The target was an HPt (histidine phosphotransfer) domain-containing protein from an unclassified Bdellovibrio, possibly a single domain of a longer chain. The binder was a helical minibinder of 73 residues.

Target sequence: MCAYQHVGYIVSDDDFKVSPEDQIRYLLRRIGELSRVEEGGVIDFELAKKLGHQIKGNADTFEFPNLTAAAKELEAMALSQNELGVKNVTRTLLNSMREQLKQLAP

Starting binder: QDEKKREKYIRELKRIVKQILRAAYKKDPKIFKEFSERLKKIWILKKVDAFDPDDIKAVIDALKKALKKLLKA

Predicted complex (target, then binder):
Amino acid sequence: MCAYQHVGYIVSDDDFKVSPEDQIRYLLRRIGELSRVEEGGVIDFELAKKLGHQIKGNADTFEFPNLTAAAKELEAMALSQNELGVKNVTRTLLNSMREQLKQLAP
Amino acid sequence: QDEKKREKYIRELKRIVKQILRAAYKKDPKIFKEFSERLKKIWILKKVDAFDPDDIKAVIDALKKALKKLLKA
């Protein structure tokens, strides 16, 4: 008879990870916000800067480290008021987020 | 107001982190060390301006789940 059962905490790789539901909520929110950057034919550079800064700072926390480089570019392009750069990077982020959302909520 | 809500959640986050670390150390100093390292990676306290209230709430919920699991063990 094995007597190695003990009351104790088993550390899991998932400890402290946000839920899949919160990942989906994050992506839906960011897609909605990023869609407003290029809407209406006029670039909202302040919104692009804010979103680039936020996504750069927290995408890894939500298990999307692949978004960080593009978010950093978005912030930089917005700070320099590079209209084409903001449009292109915003589309890259939106496409990536939509792909990730499809994988989480088919 | 988002700033007041964010400040409230930051206080709650700090409280939960302390509870987790206290409970982890009481269980096993090695669990405490592991959890300390993982909580440093979240590092929301150093990049708080990048986290709006909804982002902070998601982290709080993850930490509450971990605390409940830790206290049950």

The site ran from the target's N-terminal stretch, including Y9 and F16, across a charged helix bearing D22, R29 and R30, to a helical surface between H53 and F62. All structures and binding effects here came from computation, with nothing measured. Positions being changed always belong to the binder.

The first mutant changed L to A at position 39, A to P at 50, F to L at 51 and K to E at 69. L39 had touched target F16, A50 and F51 had lain around target N58, and K69 had paired with target D15. With these changes introduced, predicted affinity fell sharply. No reliable pose emerged. Proline cannot donate a backbone hydrogen bond and glutamate could repel D15, but no single cause was isolated.

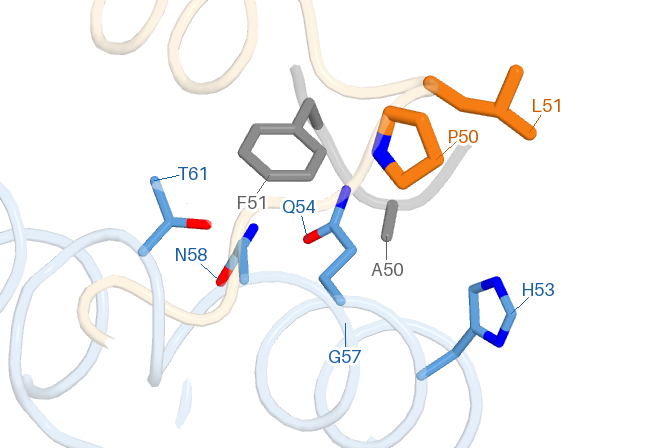
A to P at 50 and F to L at 51, laid onto the earlier pose near target Q54, N58 and T61, with old side chains gray, new ones orange and target residues blue. In every panel, a dashed line is a polar contact in that particular model; some don't hold up in repeat predictions, and the text doesn't count them.

The second mutant changed L to M at position 39, F to T at 51, D to Y at 61 and L to F at 70. The old residues had neighboured target F16, N58 and T61, D22, and Y9, respectively. Once these were introduced, the binder became much weaker in the prediction. It could not be placed with confidence. Threonine may have been too small to replace the ring at 51.

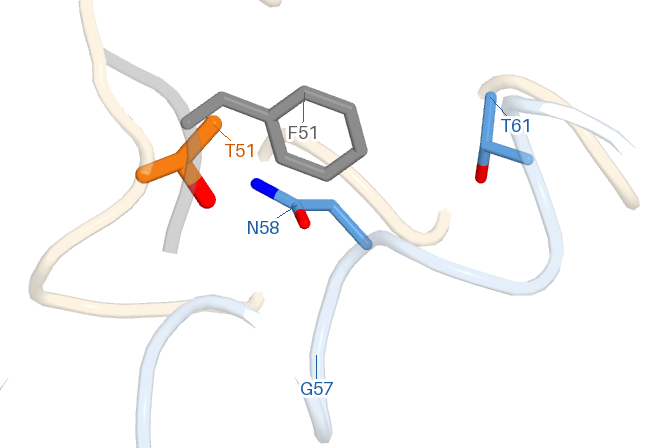
F to T at 51, beside target G57, N58 and T61.

The third mutant changed K to E at position 4, D to E at 52 and L to V at 70. K4 had no lasting contact, D52 had formed a salt bridge with target R29, and L70 had touched target Y9. If tested, it was expected to come out behind the best design so far, still the starting binder. E52 traded R29 for a hydrogen bond to target Q54, V70 lost Y9, and binder I20 and A62 left target F16. Together, these losses may have explained the decline.

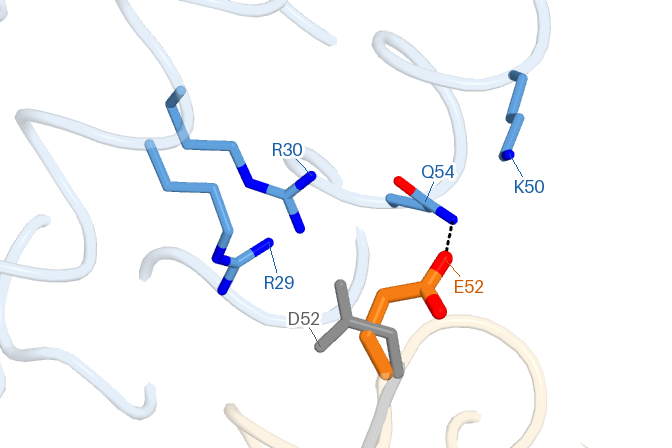
D to E at 52, with target R29, R30, K50 and Q54.

The fourth mutant changed F to V at position 35, R to W at 38, A to P at 58 and L to F at 70. F35 had touched target Y9, V11 and F16, and R38 had hydrogen-bonded to the target S12 backbone. A58 had rested against target D22 and F62, and L70 against Y9. With these in place, computed affinity fell. V35, W38 and F70 all met F16, but the S12 bond was gone. That loss, or proline straining the third helix, could have been responsible.

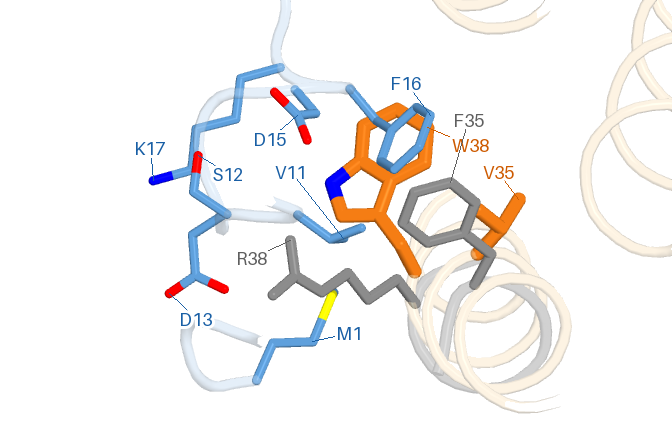
R to W at 38 and F to V at 35, near target V11, S12 and F16.

The fifth mutant changed L to R at position 39, D to L at 55, A to E at 62 and A to L at 73. L39 and A62 had touched target F16, D55 had bridged target R29 and R30, and A73 had touched target G8 and Y9. Once these were made, the binder became far weaker in the model. No dependable pose was found. Putting charges against an aromatic ring while removing the arginines' partner probably mismatched both patches.

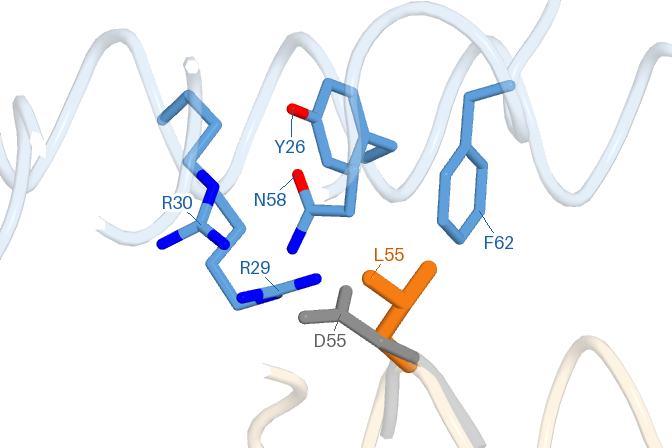
D to L at 55, laid onto the earlier pose near target R29, R30 and N58.

The sixth mutant changed R to E at position 38, V to S at 59 and A to Q at 73. R38 had contacted target S12 and F16, V59 had grazed target V18 and T61, and A73 had sat by target G8 and Y9. It was predicted to finish far behind the best design so far. Its placement was uncertain, though E38 may have been repelled by the target's acidic run from D13 to D15.

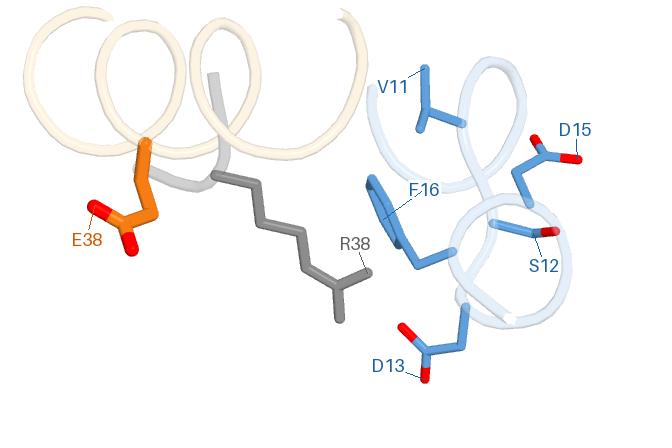
R to E at 38, near target S12, D13, D15 and F16.

The seventh mutant changed I to E at position 20, D to E at 55, A to M at 62 and A to G at 66. D55 had engaged target R29, R30, N58 and F62, while the others had touched target F16. With these introduced, predicted affinity dropped steeply. E55 kept R30 but lost R29. M62 reached target K17 and V18, but E20 and G66 largely gave up F16. Poorer charge pairing and a helix loosened by glycine were plausible causes.

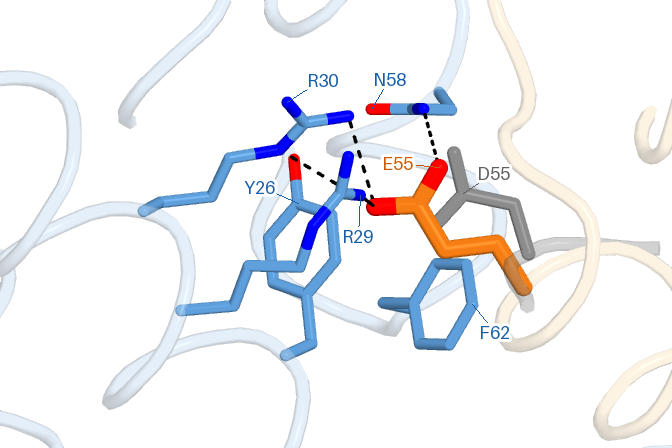
D to E at 55, with target Y26, R29, R30 and N58.

The eighth mutant changed D to E at position 52, D to Q at 54, D to R at 61 and K to R at 65. D52 had paired with target R29, D54 had only brushed it, D61 had sat near the like-charged target D22, and K65 had no stable partner. Once these were introduced, the binder became tighter in the prediction, and all four were carried forward. This time E52 kept R29, and binder Q54 hydrogen-bonded to it too. R61 formed a salt bridge with D22, despite target R25 nearby, and R65 bonded to the target K17 backbone. Turning repulsion into attraction at 61 likely helped, although the credit was shared.

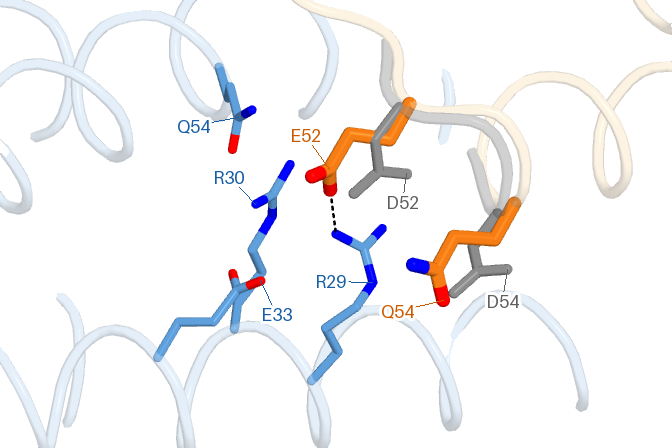
D to E at 52 and D to Q at 54, with target R29, R30 and E33.

The ninth mutant changed D to E at position 49, A to L at 58 and L to A at 63. D49 had skimmed target H53, A58 had met target D22 and F62, and L63 had touched target F16. If tested, it was expected to trail the best design so far by a wide margin. E49 hydrogen-bonded to H53, but A63 lost F16 and the binder shifted. L58 reached no new partners, so its bulk may have forced the move.

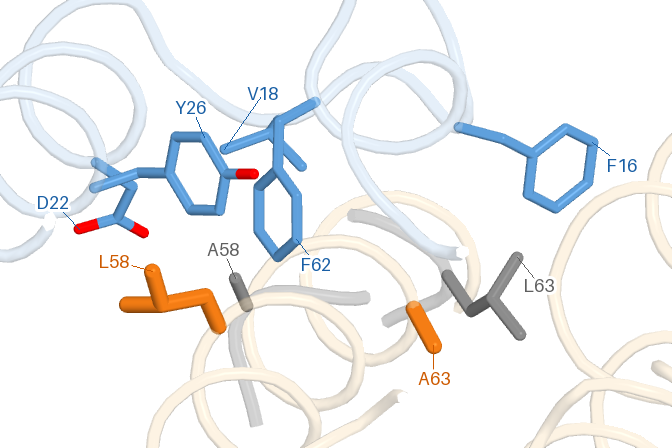
A to L at 58 and L to A at 63, near target F16, D22 and F62.

The tenth mutant changed D to S at position 28, K to S at 30, I to L at 31 and L to V at 70. D28 and K30 had no persistent contacts, while I31 had touched target V7 and L70 target V11. With these introduced, modelled affinity rose, and all four were kept. S30 hydrogen-bonded to target H6, L31 met H6 and target Y9, and V70 also reached Y9. The target's N-terminal stretch seemed better seated. Since V70 had also appeared in the third mutant, its effect may have depended on its surroundings.

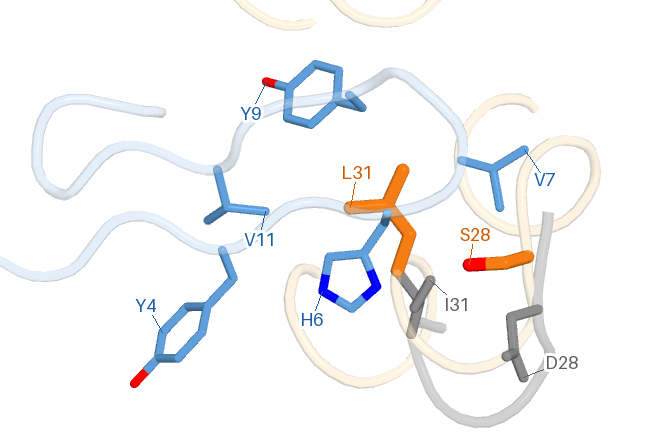
I to L at 31 and D to S at 28, near target H6, V7 and Y9.

The eleventh mutant changed I to M at position 20, L to F at 31, F to Y at 51 and A to V at 73. The old residues had touched target F16, H6 and Y9, N58 and T61, and Y9, respectively. Once these were made, the binder became much weaker by prediction. Y51 added a hydrogen bond to T61, but F31 moved to target V11 and binder K69 lost its bond to the target I10 backbone. The ring at 31 may have fitted poorly, though the contacts hardly explained so large a drop.

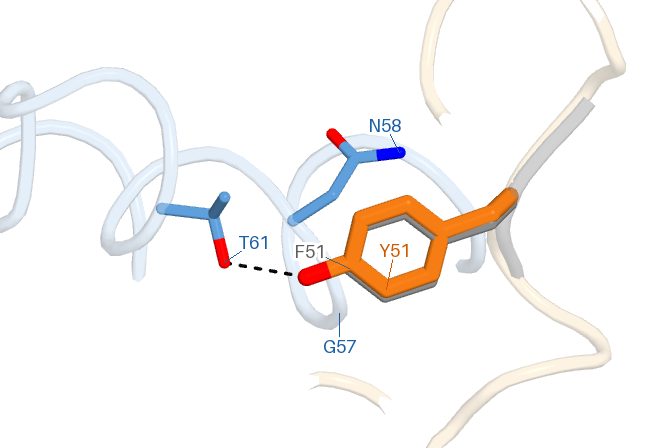
F to Y at 51, beside target G57, N58 and T61.

The twelfth mutant changed L to F at position 31, K to R at 47, D to Q at 55 and A to P at 58. L31 had touched target H6 and Y9, K47 had grazed target G57, D55 had bridged target R29 and R30, and A58 had met target D22 and F62. It was predicted to land far behind the best design so far. R47 bonded to the G57 backbone, but F31 held no contact and neutral Q55 lost both arginines and target N58. Losing that network was a likely contributor, alongside proline in the helix.

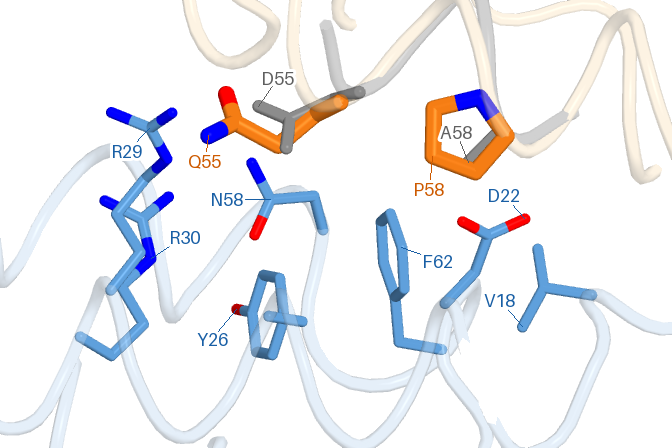
D to Q at 55 and A to P at 58, with target D22, R29, R30 and F62.

The thirteenth mutant changed E to K at position 34, K to L at 47, A to Y at 50 and A to Q at 58. E34 had brushed target Y4 and V11, K47 had grazed target G57, A50 had lain against G57, and A58 against target D22 and F62. With these introduced, computed affinity fell sharply. No trustworthy pose resulted. Larger side chains may have crowded the spaces the alanines had filled.

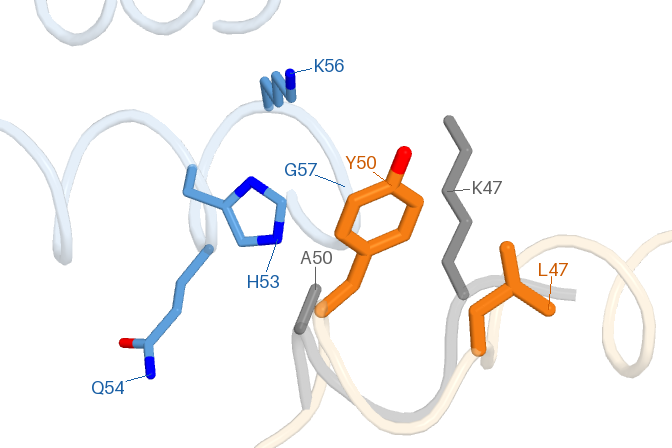
A to Y at 50 and K to L at 47, near target H53, Q54 and G57.

The fourteenth mutant changed A to E at position 23, F to V at 35 and I to V at 56. Only F35 had steady partners, target Y9 and F16. Once these were introduced, the binder was predicted to be neither tighter nor weaker, and they were not kept. V35 retained F16, while binder R38 exchanged its bond to target S12 for a salt bridge with target D13. The ring at 35 therefore appeared dispensable here.

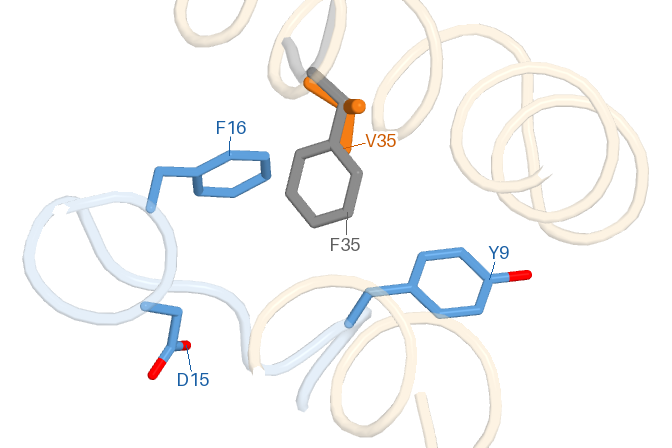
F to V at 35, near target Y9, D15 and F16.

The fifteenth mutant changed E to D at position 34, K to R at 69 and V to L at 70. E34 had skimmed target Y4 and V11, K69 had engaged target Y9, I10 and D15, and V70 had touched Y9. If tested, it was expected to come out level with the best design so far, which stayed in place. R69 added a hydrogen bond to Y9, but these conservative changes mostly preserved the existing contacts, probably explaining the tie.

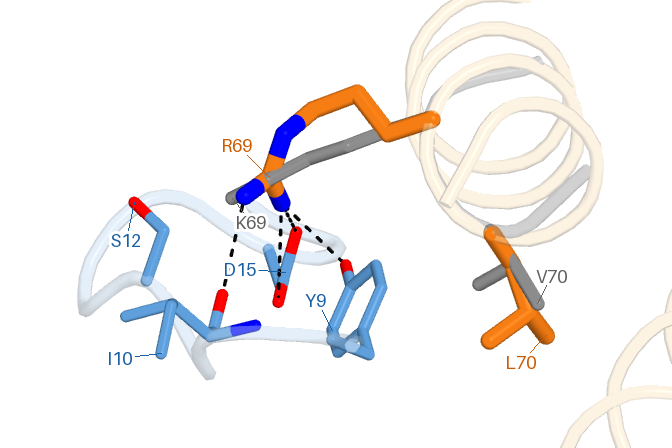
K to R at 69 and V to L at 70, with target Y9, I10 and D15.

The sixteenth mutant changed I to H at position 42, W to L at 43 and A to V at 66. I42 and W43 had no lasting contacts, and A66 had touched target F16. With these introduced, predicted affinity rose, and all three were kept. All three new side chains met F16, and H42 hydrogen-bonded to target D13, which binder R38 now paired with as well. Closer enclosure of F16 and better partners for D13 apparently outweighed lost contacts with target Y9.

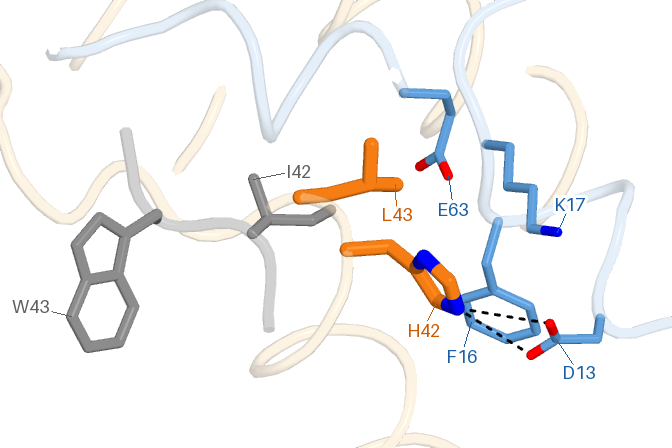
I to H at 42 and W to L at 43, with target D13, F16 and K17.

That mutant was the best overall, combining the changes of the eighth, tenth and sixteenth. It had a confidently modelled interface and was predicted to bind far better than the starting binder.

Final binder: QDEKKREKYIRELKRIVKQILRAAYKKSPSLFKEFSERLKKHLILKKVDAFEPQDIKAVIRALKRVLKKVLKA

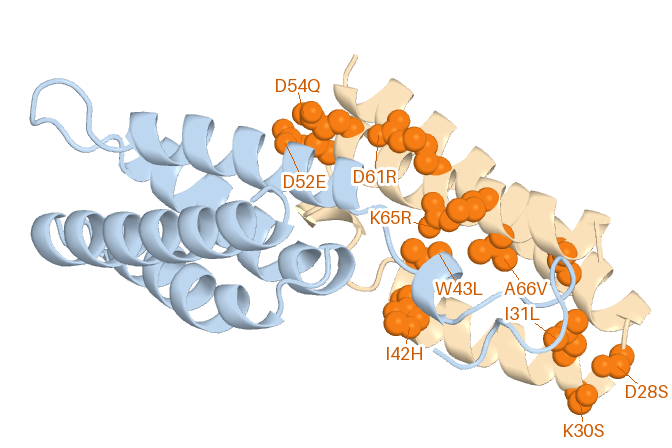
The whole final complex, with the target pale blue, the binder pale orange and side chains that differ from the start as orange spheres.

The predictions favored surrounding target F16 with nonpolar side chains at binder positions 35, 39, 43 and 66, with histidine at 42 reaching both F16 and D13. They favored positive residues at 38, 61, 65 and 69, facing target D13, D22 and D15. At the target's R29 and R30, they favored aspartate at 55, supported at R29 by an acid at 52 and glutamine at 54. Alanine at 50 and 58 suited the close approaches to target G57 and F62, and phenylalanine at 51 covered target N58 and T61.

The predictions disfavored charges at 20, 39 and 62 beside target F16, acids at 38 and 69, phenylalanine at 31, proline or larger residues at 50 and 58, and every replacement tried at 39, 51 and 55. Because changes always came in groups, these preferences remained inferences about individual positions.